User: The target is a DUF4258 domain-containing protein from Exiguobacterium.

Target sequence: MKQSTIINRRKSALKRRISLINLTNDINFKRCIATNHAIVRFIERINPQACRITADHAIQHAFKNAEYVGRHVNEAGEPSRVYRNGALIMRLALHENVVITVFAK

Starting minibinder sequence: MSEEEFKERLREFKDEFRAVRNRVMSILKKRFDEAAEKAMKDLSDENWKRFNELFEIYMKMRKFFRQTLKQLERLLD

This is the structural model for those sequences.
Amino acid sequence: MKQSTIINRRKSALKRRISLINLTNDINFKRCIATNHAIVRFIERINPQACRITADHAIQHAFKNAEYVGRHVNEAGEPSRVYRNGALIMRLALHENVVITVFAK
Amino acid sequence: MSEEEFKERLREFKDEFRAVRNRVMSILKKRFDEAAEKAMKDLSDENWKRFNELFEIYMKMRKFFRQTLKQLERLLD
Repeated sequence: MKQSTIINRRKSALKRRISLINLTNDINFKRCIATNHAIVRFIERINPQACRITADHAIQHAFKNAEYVGRHVNEAGEPSRVYRNGALIMRLALHENVVITVFAK
Repeated sequence: MSEEEFKERLREFKDEFRAVRNRVMSILKKRFDEAAEKAMKDLSDENWKRFNELFEIYMKMRKFFRQTLKQLERLLD
């Protein structure tokens, strides 16, 4: 294996590990991004009077104060993280603080 | 001690433990970022080794805090 190939593999691993740490750090401080789908579901299921901006802020605020419930695997075998704040359930991507959908408990 | 008193004291501890976790993980993140920047600029064996050491310490402490908080949640359920 060439010396340059070893160096390139190390650079790739370094970038991956930096990205993983940044993701886990965001999880620890509970900041998120809400998808369009999550915003639509919030208006549909939680507060029909909310505009999109209000729904987005409500999801971000709810996640900030949410408790981790566990992992969920859907019918397609795709894992996600589940958080709860009162009656609001939030499903997140596995590796990013992205709220995919919400429901009422 | 009653079950209600036990759970109340445990909730207080959980909140305090979360605060400790945030402080410790913030310090570890800063040290990791410093080592990562150094390794990005100069991928020597020394900098590579130091970067991976801090990565492992960060991941181990994250696991410790996560597992401990999970057990506290179980006791409160």

Model: All structures and binding outcomes here are computational predictions, and none comes from an assay.

User: If Asp15→Phe/Glu16→Ser/Ala19→Ser/Met40→Gln were made in the binder, would binding suffer?

Model: No, predicted binding improves, and this candidate becomes the parent sequence. On the first helix, Asp15 has no stable contact, whereas Phe15 nestles against the target's Tyr68, Arg81 and Leu94. Previously idle positions 16 and 19 also reach Tyr68, Ser16 faintly and Ser19 through a backbone hydrogen bond. Gln40 keeps target Ile18 but loses Leu14. The pose shifts, and binder Glu12 engages target Tyr68 and Arg71. The enlarged interface probably helps, though no mutation is tested alone.

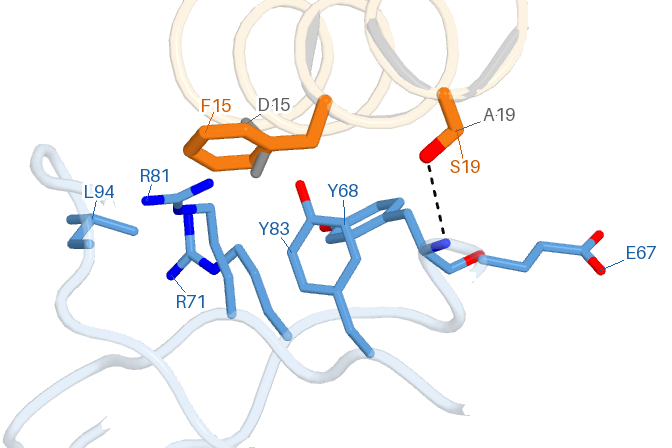
Asp15→Phe and Ala19→Ser near target Tyr68, Arg81 and Leu94, with the old binder overlaid on the new pose, old side chains grey, new ones orange and target residues blue. These views use one predicted model apiece and draw its polar contacts as dashes; the text goes by what most predictions agree on, which may be fewer bonds.

User: Is complex formation favoured or disfavoured by Arg11→Glu/Ser26→Asn/Arg62→Phe?

Model: Favoured, by prediction, so all three are carried forward. On the second helix, Phe62 retains arginine's contact with target Thr24 and adds Asn28 and Phe29, plausibly because a ring covers that surface better. Glu11 and Asn26 hold no stable contacts yet, replacing residues that only grazed the target. The pose moves, and binder Glu12 loses its partners.

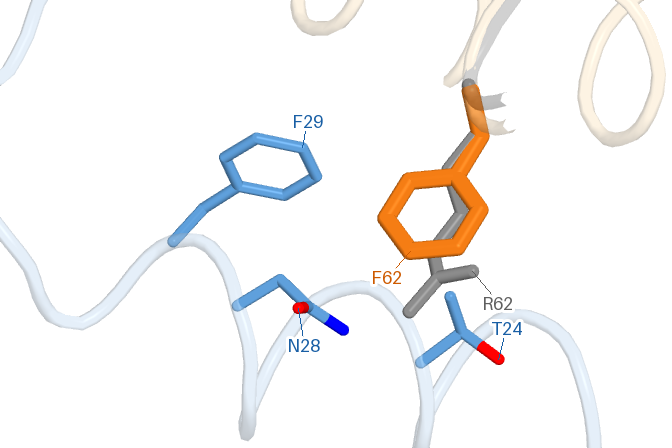
Arg62→Phe beside target Thr24, Asn28 and Phe29.

User: Suppose someone swapped in Glu12→Asp. Would that be an upgrade?

Model: Yes, a predicted upgrade, and the new parent sequence. Where Glu12 had come loose, Asp12 hydrogen-bonds to target Tyr68 and forms a salt bridge with Arg71. As the pose adjusts, binder Glu8 and Glu11 also pair with Arg71, although binder Phe62 leaves target Phe29. The shorter acid seems to let this acidic cluster settle around the arginine.

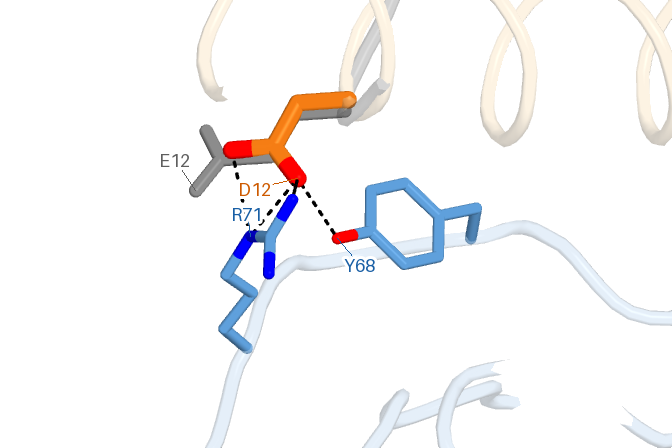
Glu12→Asp with target Tyr68 and Arg71.

User: Would Glu11→Gln leave the binder binding any differently from the parent sequence?

Model: Yes, more weakly in the model, so Glu11 stays. Glutamate forms a salt bridge with target Arg71 and a hydrogen bond with His95, while glutamine merely brushes His95. Binder Asp12 loses its salt bridge too. Since the two side chains are similar in size, the charge is probably what matters.

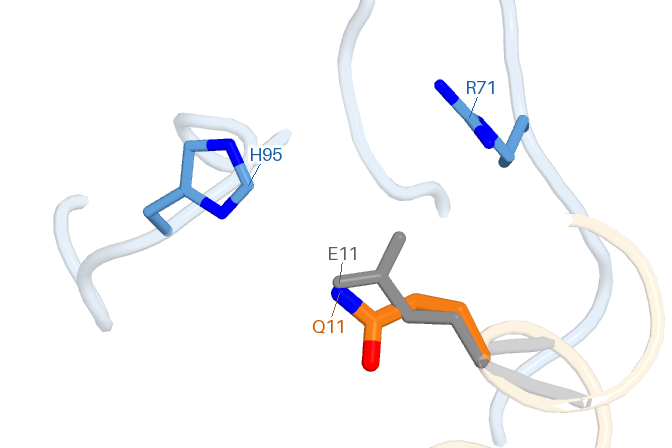
Glu11→Gln near target Arg71 and His95.

User: Is the Phe15→Gly/Asp45→Met candidate going to bind worse?

Model: Yes, it is predicted to bind worse and is dropped. Glycine has no side chain to fill the space against target Tyr68, Arg81 and Leu94, and it tends to loosen helices. On the second helix, neutral Met45 cannot keep aspartate's salt bridge with target Arg10. Binder Asp12 also lets go of Arg71. Either mutation could be responsible.

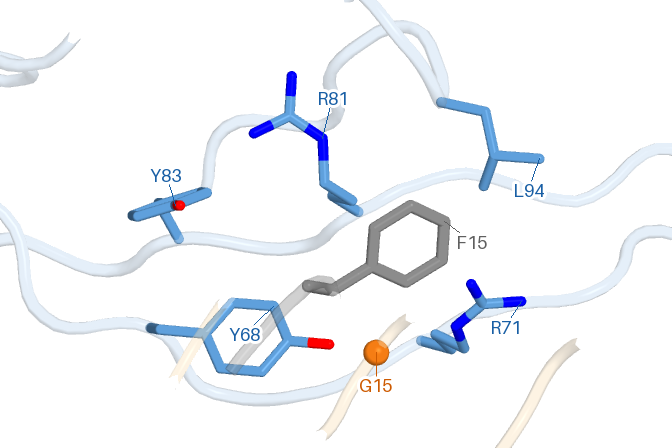
Phe15→Gly facing target Tyr68, Arg81 and Leu94.

User: Is the Phe17→Leu/Tyr58→Phe candidate worse at binding than the parent sequence?

Model: No, it is computed to be better and becomes the parent sequence. Position 17 has no lasting target contact either way. Phe58 gives up tyrosine's hydrogen bond to target Asn25 but rests against it, still touching Ile21 and Thr24, and binder Met59 now reaches Ile21. Nonpolar contact may suit this patch better than a hydroxyl, though Leu17 could contribute indirectly.

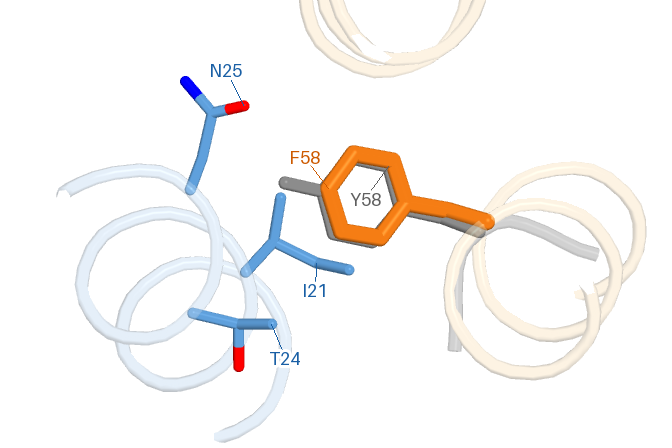
Tyr58→Phe beside target Ile21, Thr24 and Asn25.

User: If Asp12→Met/Asn22→Gln/Phe55→Leu were made, would binding suffer?

Model: Yes, predicted binding suffers badly, and the parent sequence stands. Met12 loses aspartate's hold on target Tyr68 and Arg71, and Gln22 loses target Lys30. Leu55, smaller than phenylalanine, keeps target Arg17 and Ile21 but misses Leu20. The pose shifts, and binder Glu8 and Glu11 release Arg71, so the damage appears to span both helices.

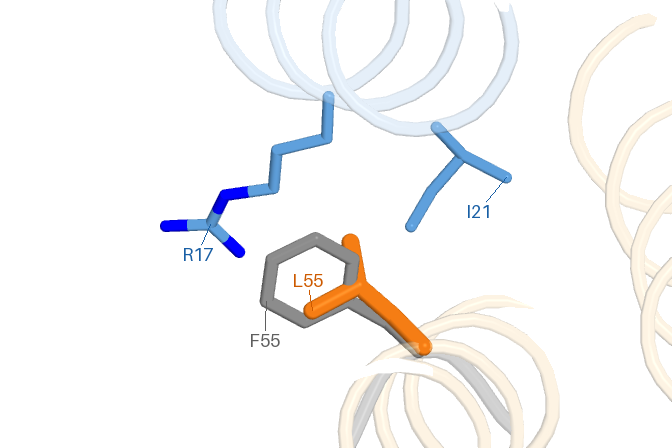
Phe55→Leu near target Arg17 and Ile21.

User: Is complex formation favoured or disfavoured by Lys29→Arg/Ala39→Glu?

Model: Strongly disfavoured in the prediction, so neither is kept. Arg29 preserves lysine's contacts with target Ile21 and Asn22 but loses Asn25. Glu39 touches target Leu14 as alanine does, now placing a charge against a greasy side chain. Binder Gln40 and Phe51 lose target Ile18, and binder Leu43 loses Arg10, suggesting that the larger residues disturb a close fit.

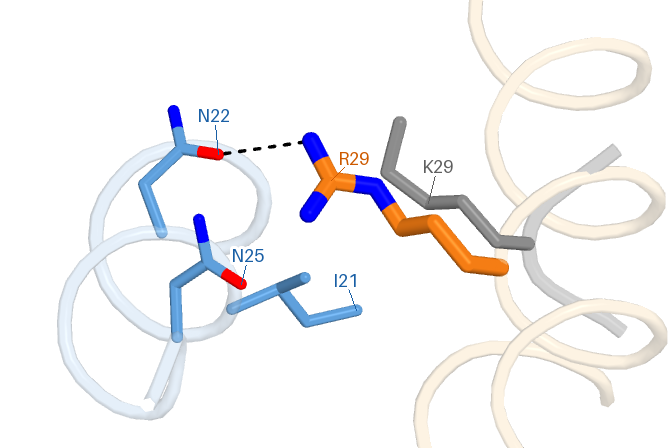
Lys29→Arg with target Ile21, Asn22 and Asn25.

User: Suppose someone swapped in Ser16→Val/Phe58→Leu/Phe62→Ile. Would that be an upgrade?

Model: No, a large predicted downgrade, and it is discarded. Leu58 retains target Ile21 but lacks the ring's reach to Thr24 and Asn25. Ile62 still meets Thr24, while Val16 loses serine's faint touch on target Tyr68. The binder shifts, and its Glu8 and Glu11 part from Arg71. Hydrophobicity alone may not replace aromatic shape here.

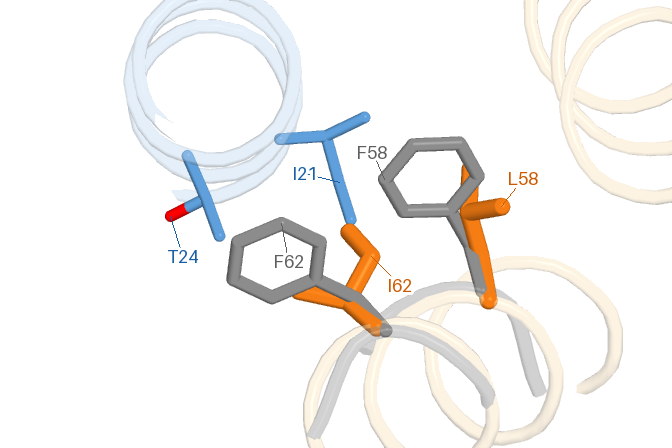
Phe58→Leu and Phe62→Ile against target Ile21 and Thr24.

User: Would Phe15→Glu/Asn26→Ser leave the binder binding any differently?

Model: Yes, it is expected to bind far more weakly, so the parent sequence is unchanged. Glu15 gains a salt bridge with target Arg81 and a hydrogen bond with Tyr83, but gives up Leu94. Asn26, which by now hydrogen-bonds to target Asn65 and the Lys64 backbone, becomes a serine that holds neither. Binder Glu8 and Asp12 also lose their salt bridges. The new polar bonds apparently cannot repay these losses.

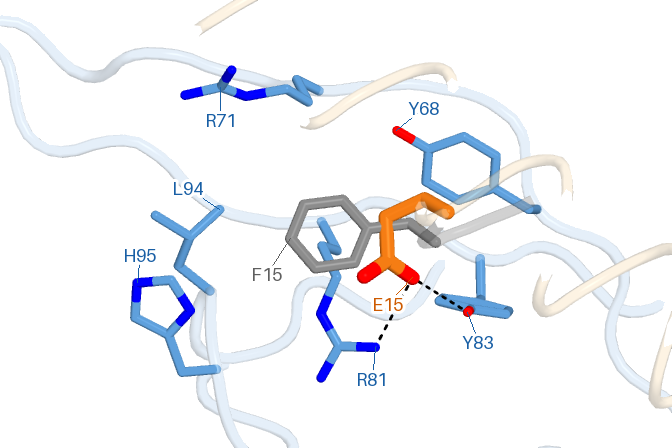
Phe15→Glu among target Tyr68, Arg81, Tyr83 and Leu94.

User: Is the Glu8→Gln/Asp12→Phe/Arg21→Gln/Phe62→Leu candidate going to bind worse?

Model: Yes, much worse by prediction, and it is set aside. Gln8 and Phe12 both lose target Arg71, as does binder Glu11, and binder Phe15 slips off Tyr68. Gln21 trades a glancing contact with target Phe29 for a hydrogen bond to Asn28, and Leu62 adds Asn28 to Thr24. Dismantling the acidic cluster likely outweighs those gains.

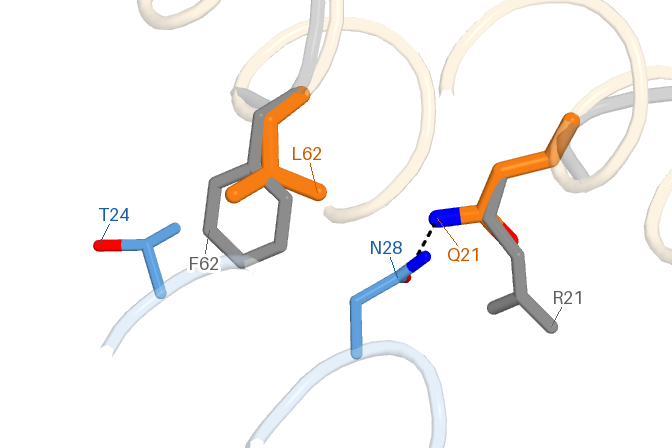
Phe62→Leu and Arg21→Gln near target Thr24 and Asn28.

User: Is the Phe15→Thr/Asn22→Ser candidate worse at binding than the parent sequence?

Model: Yes, it is modelled as far worse and is not kept. Small Thr15 holds none of the ring's partners, target Tyr68, Arg81 and Leu94. Ser22 exchanges contact with target Lys30 for a hydrogen bond to Arg31. The pose changes, pulling binder Glu8 and Glu11 from Arg71. Phe15 looks like an anchor, although each replacement comes with another mutation.

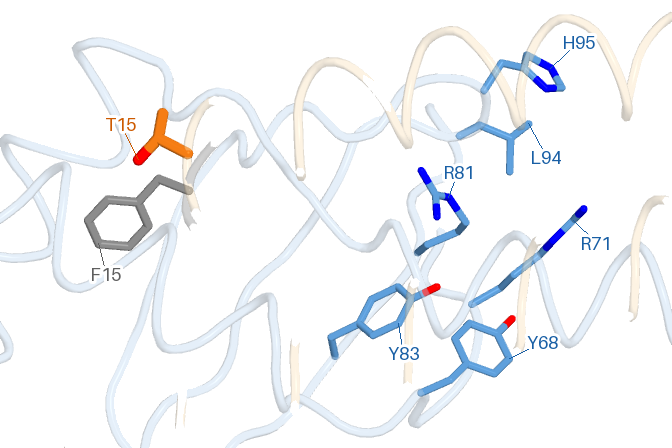
Phe15→Thr opposite target Tyr68, Arg81 and Leu94.

User: If Asn26→Tyr were made, would binding suffer?

Model: Yes, predicted binding falls sharply, so Asn26 stays. Tyrosine leans on target Asn65 but loses asparagine's hydrogen bonds to that residue and the Lys64 backbone. Binder Asn22 and Arg23 pick up backbone hydrogen bonds nearby without rescuing the candidate. This lone mutation suggests that the site needs a compact amide positioned to make those bonds.

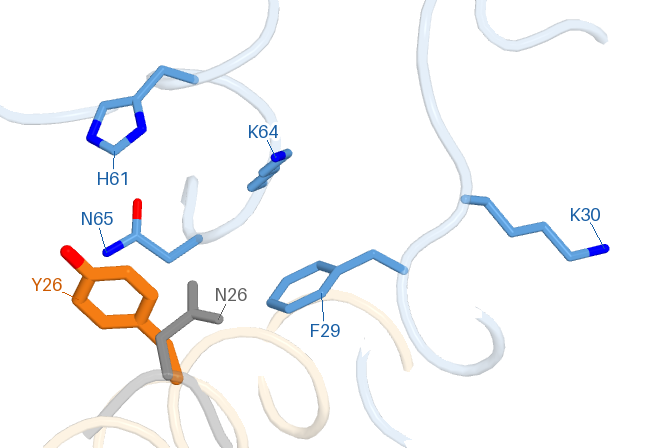
Asn26→Tyr near target Lys64 and Asn65.

User: Is complex formation favoured or disfavoured by Glu11→Arg/Asp12→Arg/Arg23→Gln?

Model: Disfavoured, the model predicts, and the parent sequence remains. Neither new arginine keeps the acids' contacts with target Arg71, Tyr68 or His95, plausibly because Arg71 repels them. Gln23 loses arginine's contacts with target Asn65 and Glu67. Binder Glu8 and Phe15 also come away from Arg71 and Tyr68, respectively.

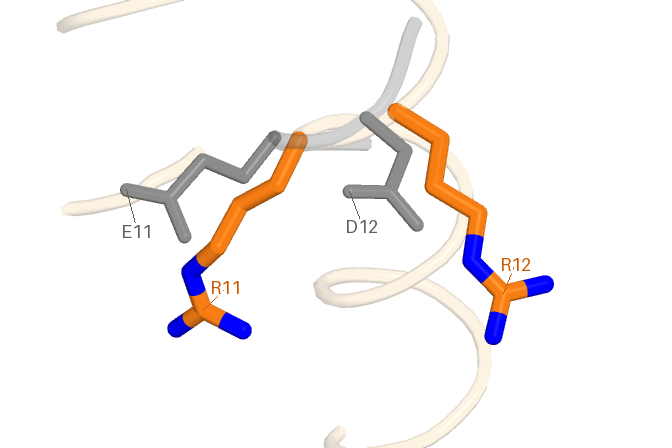
Glu11→Arg and Asp12→Arg, with no target residue near enough to be drawn.

User: Suppose someone swapped in Asn22→Ala/Met59→Phe. Would that be an upgrade?

Model: No, it is a steep predicted downgrade and is rejected. Phe59 extends methionine's contact with target Ile21 to Leu20 and Thr24, but Ala22 loses Lys30, and binder Glu8 releases Arg71. The local contacts do not readily explain so large a drop.

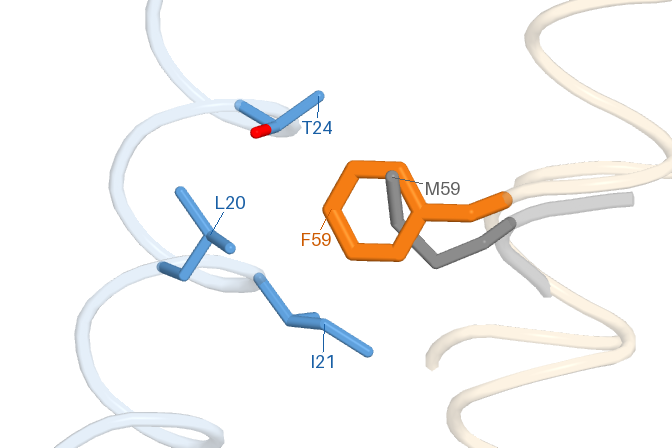
Met59→Phe beside target Leu20, Ile21 and Thr24.

User: Would Asn22→Ala/Phe32→Glu/Gln40→Trp/Asn52→Asp leave the binder binding any differently?

Model: Yes, far more weakly by prediction, and it is dropped. The model cannot place this candidate reliably, so its contacts are unknown. In the parent sequence, Asn22 meets target Lys30, Phe32 covers Ile18 and Ile21, Gln40 lies against Leu14 and Ile18, and Asn52 hydrogen-bonds to Arg17. A charge at 32 or bulk at 40 could spoil that hydrophobic fit.

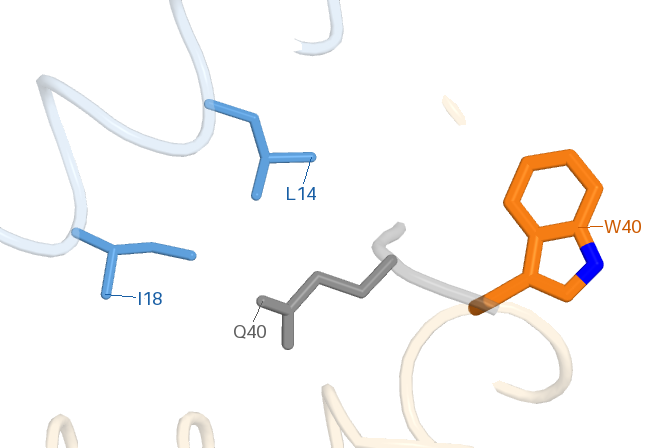
Gln40→Trp near target Leu14 and Ile18, with the candidate overlaid on the parent sequence's pose.

User: Is the Arg23→Lys/Gln40→Met/Phe62→Tyr candidate going to bind worse?

Model: Yes, it is predicted to be worse and is not adopted. Lys23 gains a salt bridge with target Glu67 but loses Asn65. Met40 touches the same target residues as glutamine, Leu14 and Ile18, while Tyr62 keeps Thr24 and adds Asn28. These modest changes leave the decline largely unexplained.

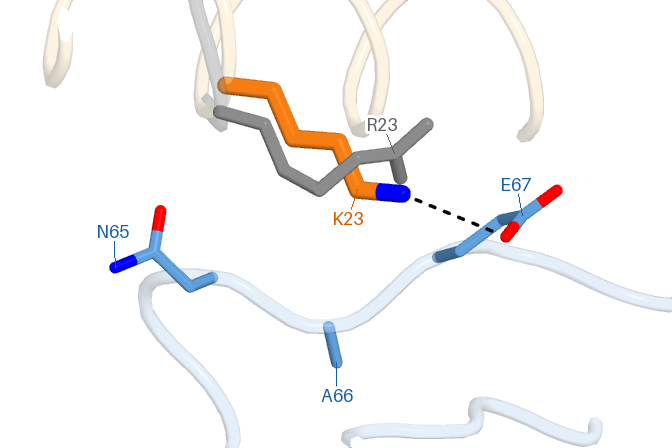
Arg23→Lys alongside target Asn65, Ala66 and Glu67.

User: Which design is best overall, and what does this target want?

Model: The best is the parent sequence established by Phe17→Leu/Tyr58→Phe. It has a confidently modelled interface and is predicted to bind far better than the starting design.

Final sequence: MSEEEFKERLEDFKFSLRSVRNRVMNILKKRFDEAAEKAQKDLSDENWKRFNELFEIFMKMFKFFRQTLKQLERLLD

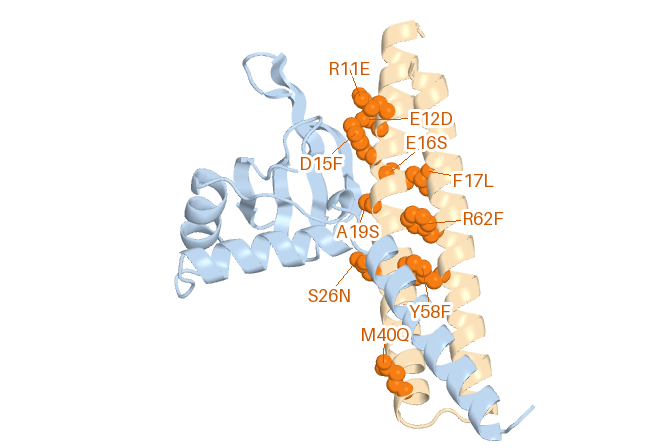
The final complex, with the target pale blue, the binder pale orange and side chains that differ from the start as orange spheres.

The predictions favour a binder that grips two regions. Along the target helix bearing Leu14, Ile18, Leu20 and Ile21, they favour close nonpolar contact from binder Phe32, Phe51, Phe55, Phe58 and Met59, with Phe62 against Thr24 and small alanines at 36 and 39. At the edges, binder Asp45 pairs with target Arg10, binder Asn52 with Arg17, and binder Lys29 with target Asn22.

On the target's strands, they favour acids at binder positions 8, 11 and 12 around Arg71, an aromatic ring at 15 against Tyr68, Arg81 and Leu94, and a serine at 19 for the Tyr68 backbone. Nearby, binder Asn26 bonds to target Lys64 and Asn65, flanked by binder Asn22 and Arg23.

The single mutations give the firmest guidance: aspartate over glutamate at 12, a negative charge at 11, and asparagine over a bulky ring at 26. Combined mutations further suggest avoiding neutral or positive residues facing Arg71, smaller replacements for the interface rings, and charges against the hydrophobic helix face. An added salt bridge or hydrogen bond is no guarantee of better predicted binding when established contacts are lost with it.